The target is a TfoX/Sxy family DNA transformation protein, or possibly one domain of it, from a Verrucomicrobiota bacterium. The site is mostly helical, mixing nonpolar side chains with charged ones, and the binder is an 87-residue minibinder that meets it with two helices. All structures and outcomes here come from computational prediction, not measurement.

Target sequence: MGKSIESLPNIDLGLAVRLRQVGITDADALIQIGAGKAWQRLLRHGWQGGIDGLLRLEGAISGVRWTQIPFDRQQELCMEAVAYSQGVC

Starting design: NSLREELRREARRLVRLERAYDRLDRQQEREFVRAFAGASPEEEEEIIRRIERRYLERMDRLFNAIMRVMRRIGEIRRAMEAEAAAQ

Structure prediction before any mutation:
């Protein structure tokens, strides 16, 4: 059985509940979907999270704190988020 | 030398901002733990929205400040590399 969502870095209790609400119920499911699509699914279900939420999901998949994601990768994700939701990057 | 000094200042600023962000994140988590302890499943959505709204603006401001500092650090490091290559 895959690891629980709560065991991943960057995932707090509220975000864990949000992920389960959209059918992402363990770490393997999050890894399979990827940070970008998971974040978009959350936004479509009414989540008010910002771009930091996208970085939290990427870090959770990669096993690191979101601030430790390589800067070029952070910028890619920020640009992706802007294209989807007009976020700040 | 002045680039290295600026890099050190920006690195210290980054640490302070990350600590402030982490403090708010921990406060938010404690509120979630308390609120869910007595909640029915029907109450979860309203609890999540209320707590998320309470922290949204401050955490967003800190996140954006962190991103600006990280961007500046990247710029400084590239400038230092260009200086080294020119020598």
């Amino acid at each position: 059985m895959g690891k629980s969502i709560e065991s991943l870095p960057n995932i707090d209790l509220g975000l864990a509940v949000r992920l389960r609400q959209v059918g992402i119920t363990d770490a393997d499911a999050l890894i399979q979907i990827g940070a970008g699509k998971a974040w978009q699914r959350l936004l479509r279900h009414g989540w008010q999270g910002g771009i930091d939420g996208l970085l939290r999901l990427e870090g959770a998949i990669s096993g690191v704190r979101w601030t430790q994601i390589p800067f070029d990768r952070q910028q890619e994700l920020c640009m992706e988020a802007v294209a989807y939701s007009q976020g700040v990057c | 030398n002045s680039l290295r000094e600026e890099l050190r200042r920006e690195a210290r600023r980054l640490v302070r901002l990350e600590r402030a962000y982490d403090r708010l994140d921990r406060q938010q988590e404690r509120e979630f733990v308390r609120a869910f302890a007595g909640a029915s499943p029907e109450e979860e959505e309203e609890i999540i929205r209320r707590i998320e709204r309470r922290y949204l603006e401050r955490m967003d401001r800190l996140f954006n400040a962190i991103m600006r500092v990280m961007r500046r650090i990247g710029e400084i490091r590239r400038a230092m590399e260009a200086e080294a290559a020119a020598q």

## Trial 1: D25M and F63L

Do D25M and F63L weaken binding? Yes, the prediction is that they do. On the binder's first helix, Asp25 forms a salt bridge with target Arg56, while on the second, Phe63 rests against target Ile51, Asp52, Leu55 and Trp66. The variant cannot be placed reliably on the target, so its contacts offer no explanation.

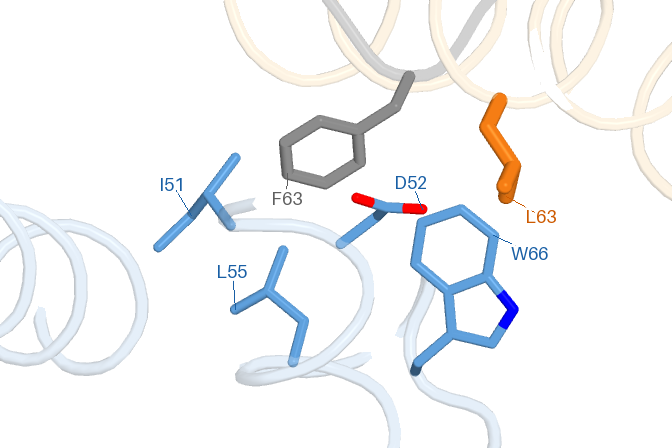
F63L beside target Ile51, Asp52, Leu55 and Trp66, with the old side chain gray, the new one orange and the target's residues blue. Dashes in these pictures mark polar contacts in a single prediction; the text follows the consensus of the predictions, so the two can differ.

## Trial 2: E45Q and R49K

Is the variant with E45Q and R49K a downgrade? No, it is predicted to be a lateral move. On the second helix, Gln45 keeps glutamate's hydrogen bond to target Gln21 but loses the salt bridge to target Arg18. Binder Arg49 sits close to that same arginine, whereas Lys49 makes no lasting contact. Losing both an attraction and a repulsion may even out.

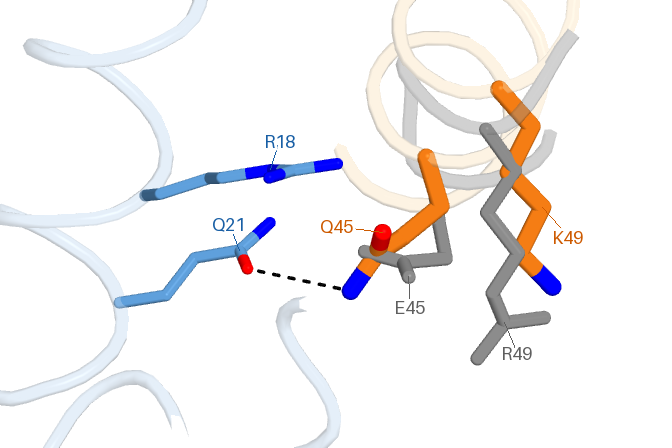
E45Q and R49K with target Arg18 and Gln21.

## Trial 3: V33F and F36L

Is binding gained or reduced with V33F and F36L? Neither, as computed. Both first-helix positions still lie against target Leu13, although the smaller Leu36 no longer reaches target Val17. This patch seems to tolerate some reshuffling of nonpolar bulk. The working design is still the starting one.

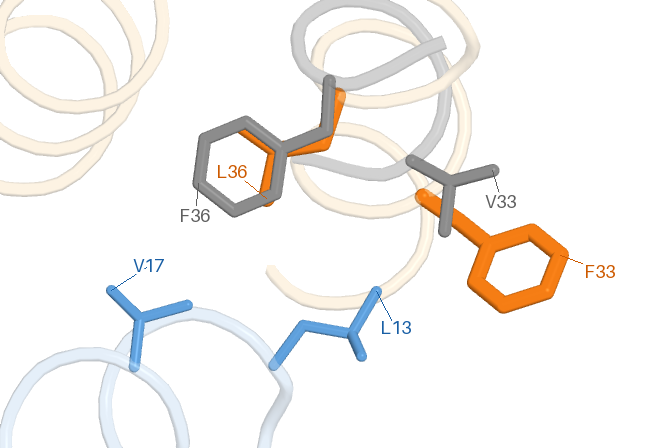
V33F and F36L with target Leu13 and Val17.

## Trial 4: M70I

Does M70I weaken binding? Yes, predicted binding drops. Met70, on the second helix, nestles against target Thr67 and Phe71, while isoleucine only grazes them and target Gln74. The shorter, branched side chain probably lacks methionine's reach.

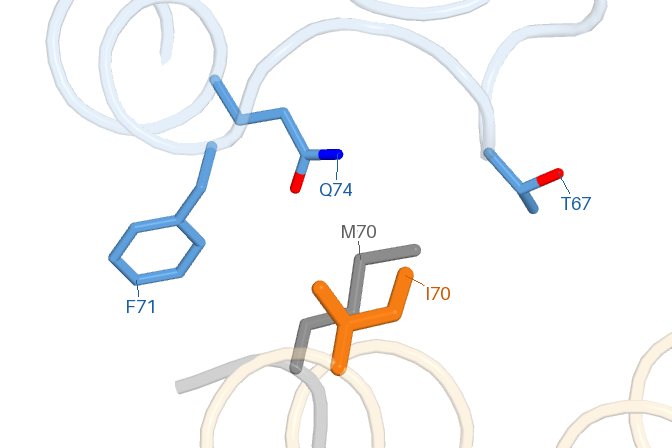
M70I with target Thr67, Phe71 and Gln74.

## Trial 5: M67W

Should we count M67W as a downgrade? No, it is a large predicted upgrade. Binder Met67, on the second helix, only brushes target Leu55, Gln74, Gln75 and Cys78. Tryptophan settles against target Phe71, Gln74, Gln75 and Cys78 and hydrogen-bonds to Gln74. Its broad ring, which carries a hydrogen-bond donor, appears to fill underused space. M67W joins the working design.

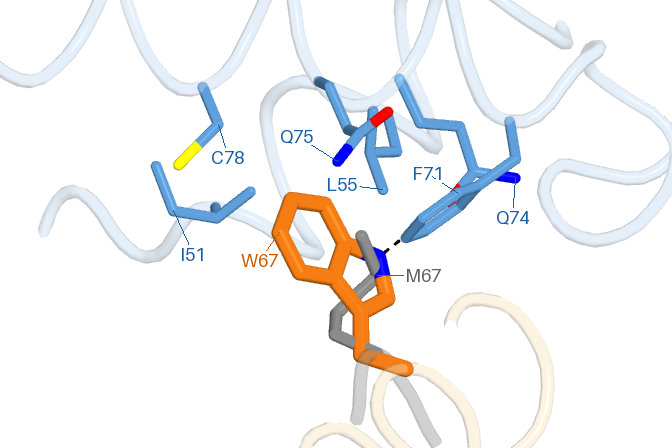
M67W among target Ile51, Leu55, Phe71, Gln74, Gln75 and Cys78.

## Trial 6: D25A and F32Y

Do D25A and F32Y gain or lose binding? They are predicted to gain it. Ala25 gives up the salt bridge to target Arg56 but also removes a negative charge near target Asp12. Further along the first helix, Tyr32 covers target Asp12, Leu13 and Gly14 just as phenylalanine does.

Elsewhere, binder Ile48 picks up target Gly14, and binder Tyr21 loses its hydrogen bond to target Arg56. Less repulsion could explain the gain, though neither mutation is tested alone. Both are kept.

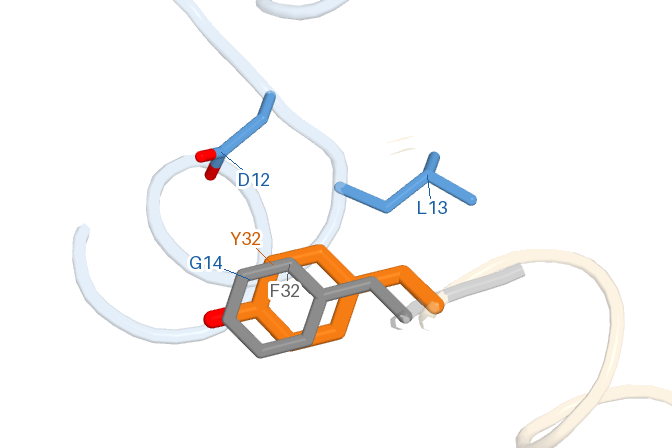
F32Y with target Asp12, Leu13 and Gly14.

## Trial 7: Q28K and E45K

Do Q28K and E45K weaken binding? No, they strengthen it in the prediction. Gln28, on the first helix, hardly reaches target Asp12, but lysine forms a salt bridge with it, despite lying near target Arg56. Lys45 surrenders glutamate's bonds to target Arg18 and Gln21.

Binder Tyr21 also gains a hydrogen bond to target Trp66, binder Glu52 loses one to target Trp47, and binder Arg49 no longer crowds target Arg18. The new salt bridge is a plausible contributor, but the credit belongs to the pair, and both enter the working design.

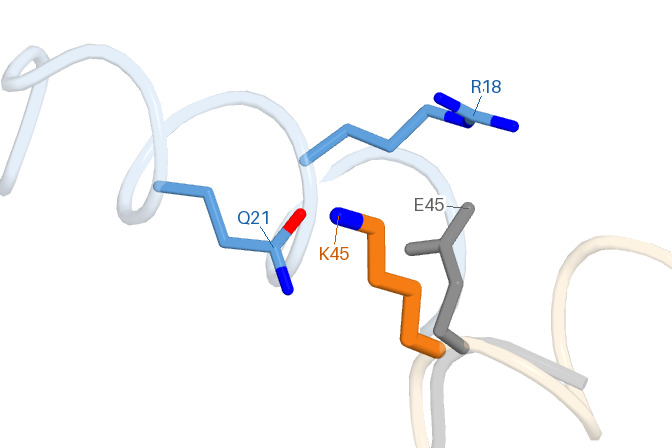
E45K with target Arg18 and Gln21.

## Trial 8: E75N

Is E75N a step down from the working design? No, predicted binding is essentially level. Neither glutamate nor asparagine holds a contact with the target from this second-helix position, which likely explains the indifference. Glu75 stays.

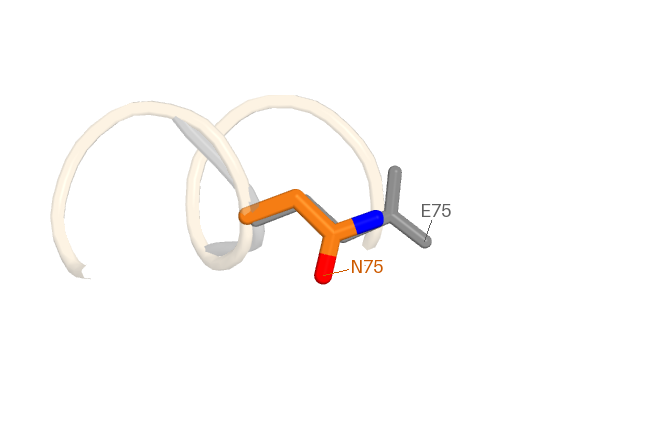
E75N, with no target residue near enough to draw.

## Trial 9: D22H and F63H

Is binding gained or reduced with D22H and F63H? Reduced, by the prediction. On the first helix, His22 still touches target Arg65 but lacks aspartate's salt bridge. Binder His63 retains target Trp66 while letting go of Ile51, Asp52 and Leu55. A smaller, more polar ring probably suits this largely nonpolar patch less well, though either mutation could be responsible.

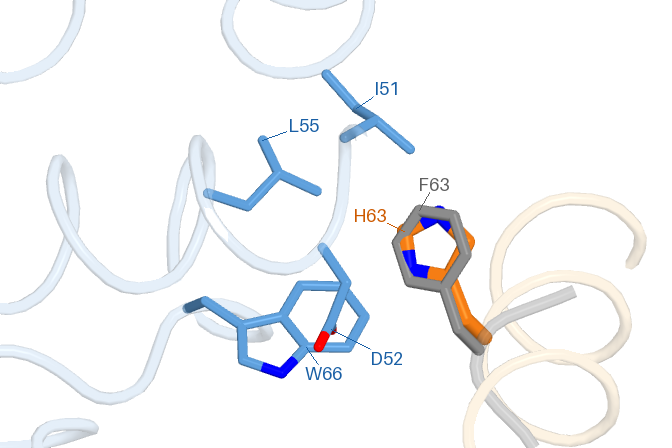
F63H with target Ile51, Asp52, Leu55 and Trp66.

## Trial 10: Y32N and M70T

Do Y32N and M70T weaken binding? Yes, the predicted loss is large. Binder Asn32 merely skims target Leu13 and Gly14, which tyrosine covers, and binder Thr70 keeps target Phe71 but loses Thr67. The salt bridge from binder Lys28 to target Asp12 also disappears. Shortening side chains on both helices may loosen the whole interface.

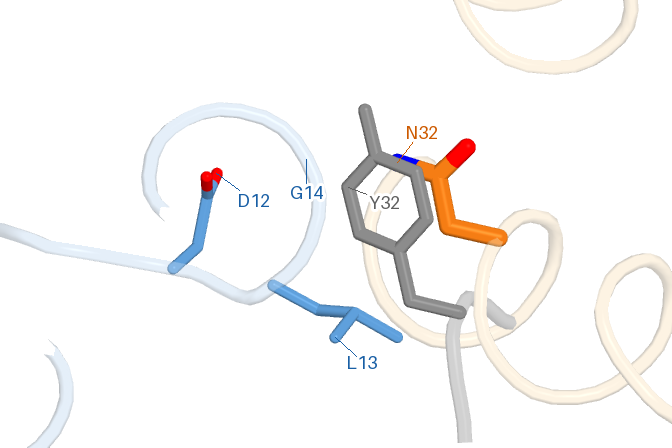
Y32N with target Asp12, Leu13 and Gly14.

## Trial 11: I66D

Would I66D be a downgrade? Yes, a steep one as modelled. Binder Ile66, on the second helix, leans on target Trp66, which aspartate scarcely touches. Binder Tyr21 loses its hydrogen bond to that tryptophan, and binder Met70 slips off target Thr67. A short, charged side chain is likely a poor partner for this aromatic surface.

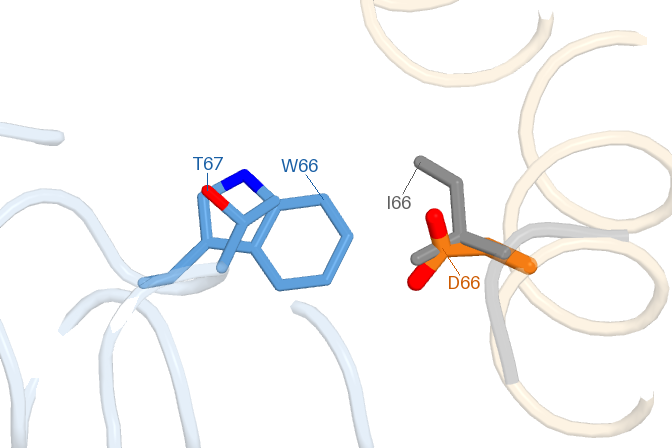
I66D with target Trp66 and Thr67.

## Trial 12: F63W and M70Q

Does binding rise or fall with F63W and M70Q? It is predicted to fall sharply. Binder Trp63 meets the same target residues as phenylalanine. Binder Gln70 keeps target Phe71 and trades Thr67 for a hydrogen bond to Gln74, while binder Tyr21 loses its bond to target Trp66. The larger ring might crowd the site, or glutamine might replace methionine poorly, but the contacts cannot settle which.

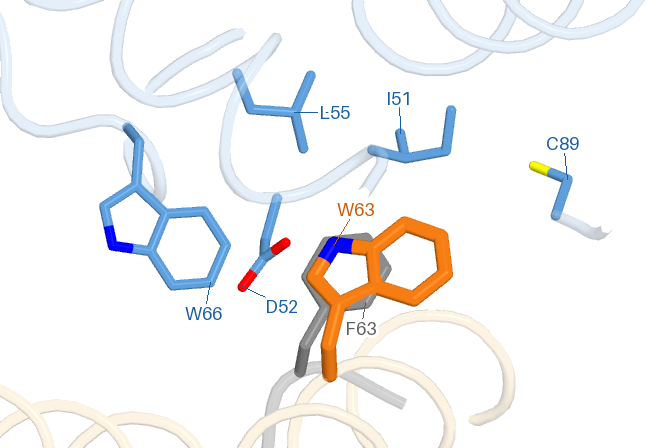
F63W with target Ile51, Asp52, Leu55 and Trp66.

## Trial 13: E52W and W67G

Do E52W and W67G weaken binding? Yes, the prediction is far poorer. On the second helix, Glu52 loses its salt bridge to target Arg18, and Gly67 has no side chain to replace tryptophan's packing. The binder adopts a different pose, with its Trp52 against target Gln74 and Cys78. The new tryptophan thus visits part of the old one's patch, apparently without making up the loss.

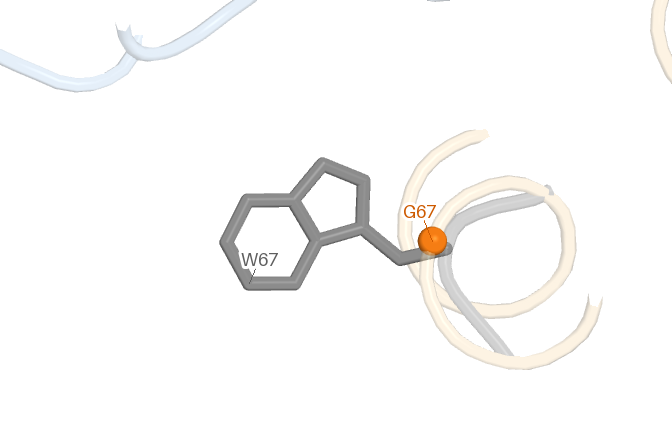
W67G, with the old binder laid onto the new pose and no target residue near enough to draw.

## Trial 14: Y21E and E52V

Is the variant with Y21E and E52V a downgrade? Yes, a large predicted one. It removes the first-helix ring that lies against and hydrogen-bonds to target Trp66, along with the binder's salt bridge to target Arg18. No trustworthy pose emerges, so the new contacts are unknown.

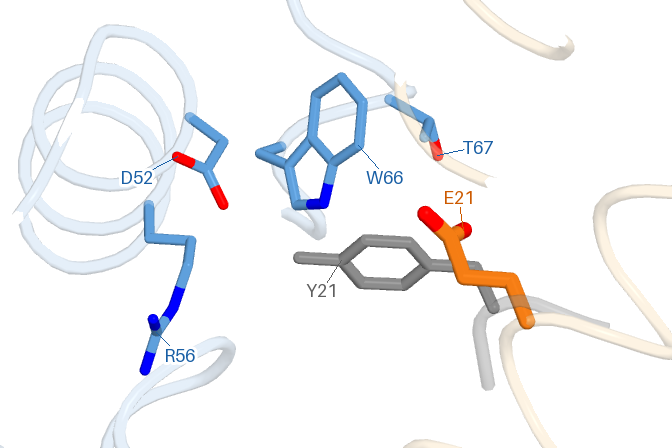
Y21E, laid onto the working design's pose, with target Asp52, Arg56, Trp66 and Thr67.

## Trial 15: Y21R and V33M

Is binding gained or reduced with Y21R and V33M? The computed binding is reduced. Binder Arg21 still lies against target Trp66 and adds a salt bridge to target Asp52, but it lacks tyrosine's hydrogen bond and brings positive charge near target Arg56. Binder Met33, like valine, only brushes target Leu13. A neutral ring may fit these mixed charges better, though the arginine is not tested alone.

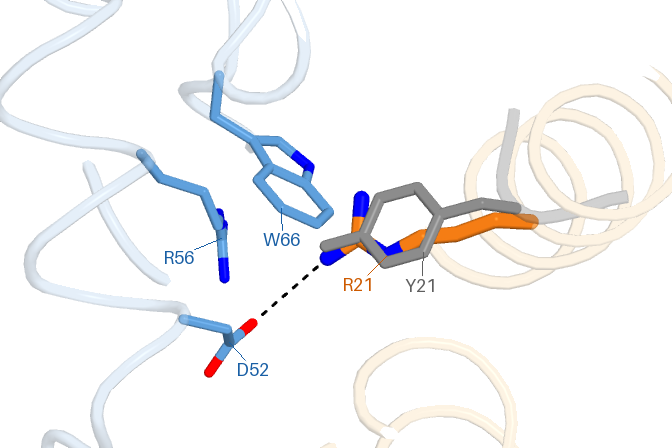
Y21R with target Asp52, Arg56 and Trp66.

## Trial 16: Y32L and R49K

Do Y32L and R49K weaken binding? Yes, they are expected to. Binder Leu32 loses target Asp12 and only grazes Leu13 and Gly14, while binder Lys49 stays as marginal to target Arg18 as arginine is. Since asparagine at position 32 loses the same packing, the missing ring is the likelier cause.

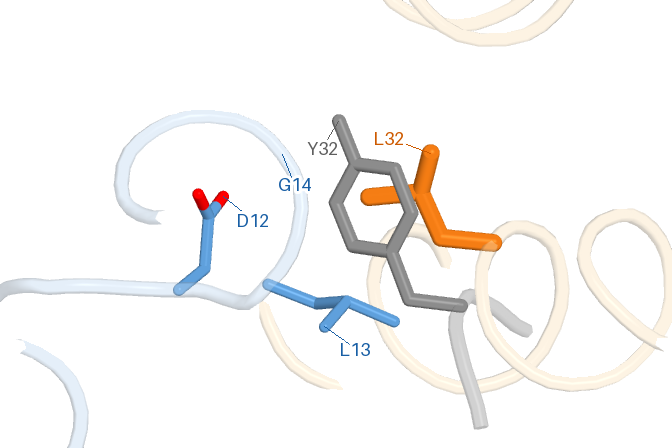
Y32L with target Asp12, Leu13 and Gly14.

## What the target wants

The best design overall comes from trial 7 and carries D25A, Q28K, F32Y, E45K and M67W. Its interface is confidently modelled, and its predicted binding is far better than the starting design's.

Final design: NSLREELRREARRLVRLERAYDRLARQKEREYVRAFAGASPEEEKEIIRRIERRYLERMDRLFNAIWRVMRRIGEIRRAMEAEAAAQ

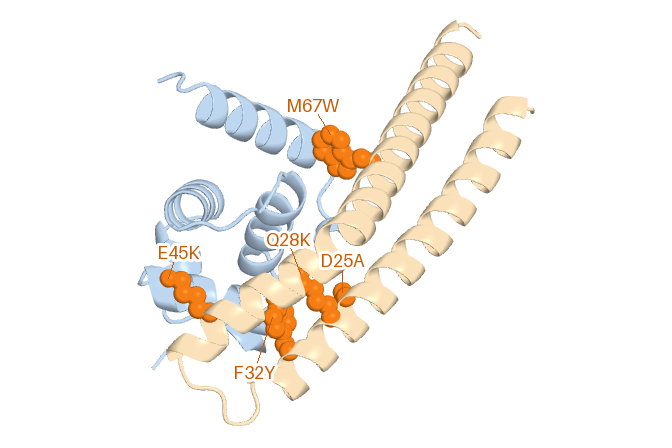
The final complex, with the target pale blue, the binder pale orange and the side chains that differ from the start as orange spheres.

The predictions most clearly favor, from single mutations, a nonpolar cluster on the binder's second helix: Trp67 against target Phe71, Gln74, Gln75 and Cys78, a long Met70 against target Thr67 and Phe71, and Ile66 against target Trp66.

Paired mutations suggest keeping binder Phe63 over target Ile51 and Leu55, binder Tyr21 beside target Trp66, and an aromatic ring at binder position 32 over target Leu13 and Gly14. They also favor complementary charges, with binder Lys28, Asp22 and Glu52 facing target Asp12, Arg65 and Arg18, respectively.

Binder positions 33, 36, 45, 49 and 75 look more forgiving. The predictions argue against shrinking the rings, placing charged or short polar side chains in the nonpolar cluster, and, more tentatively, leaving an acid at binder position 25 near target Asp12.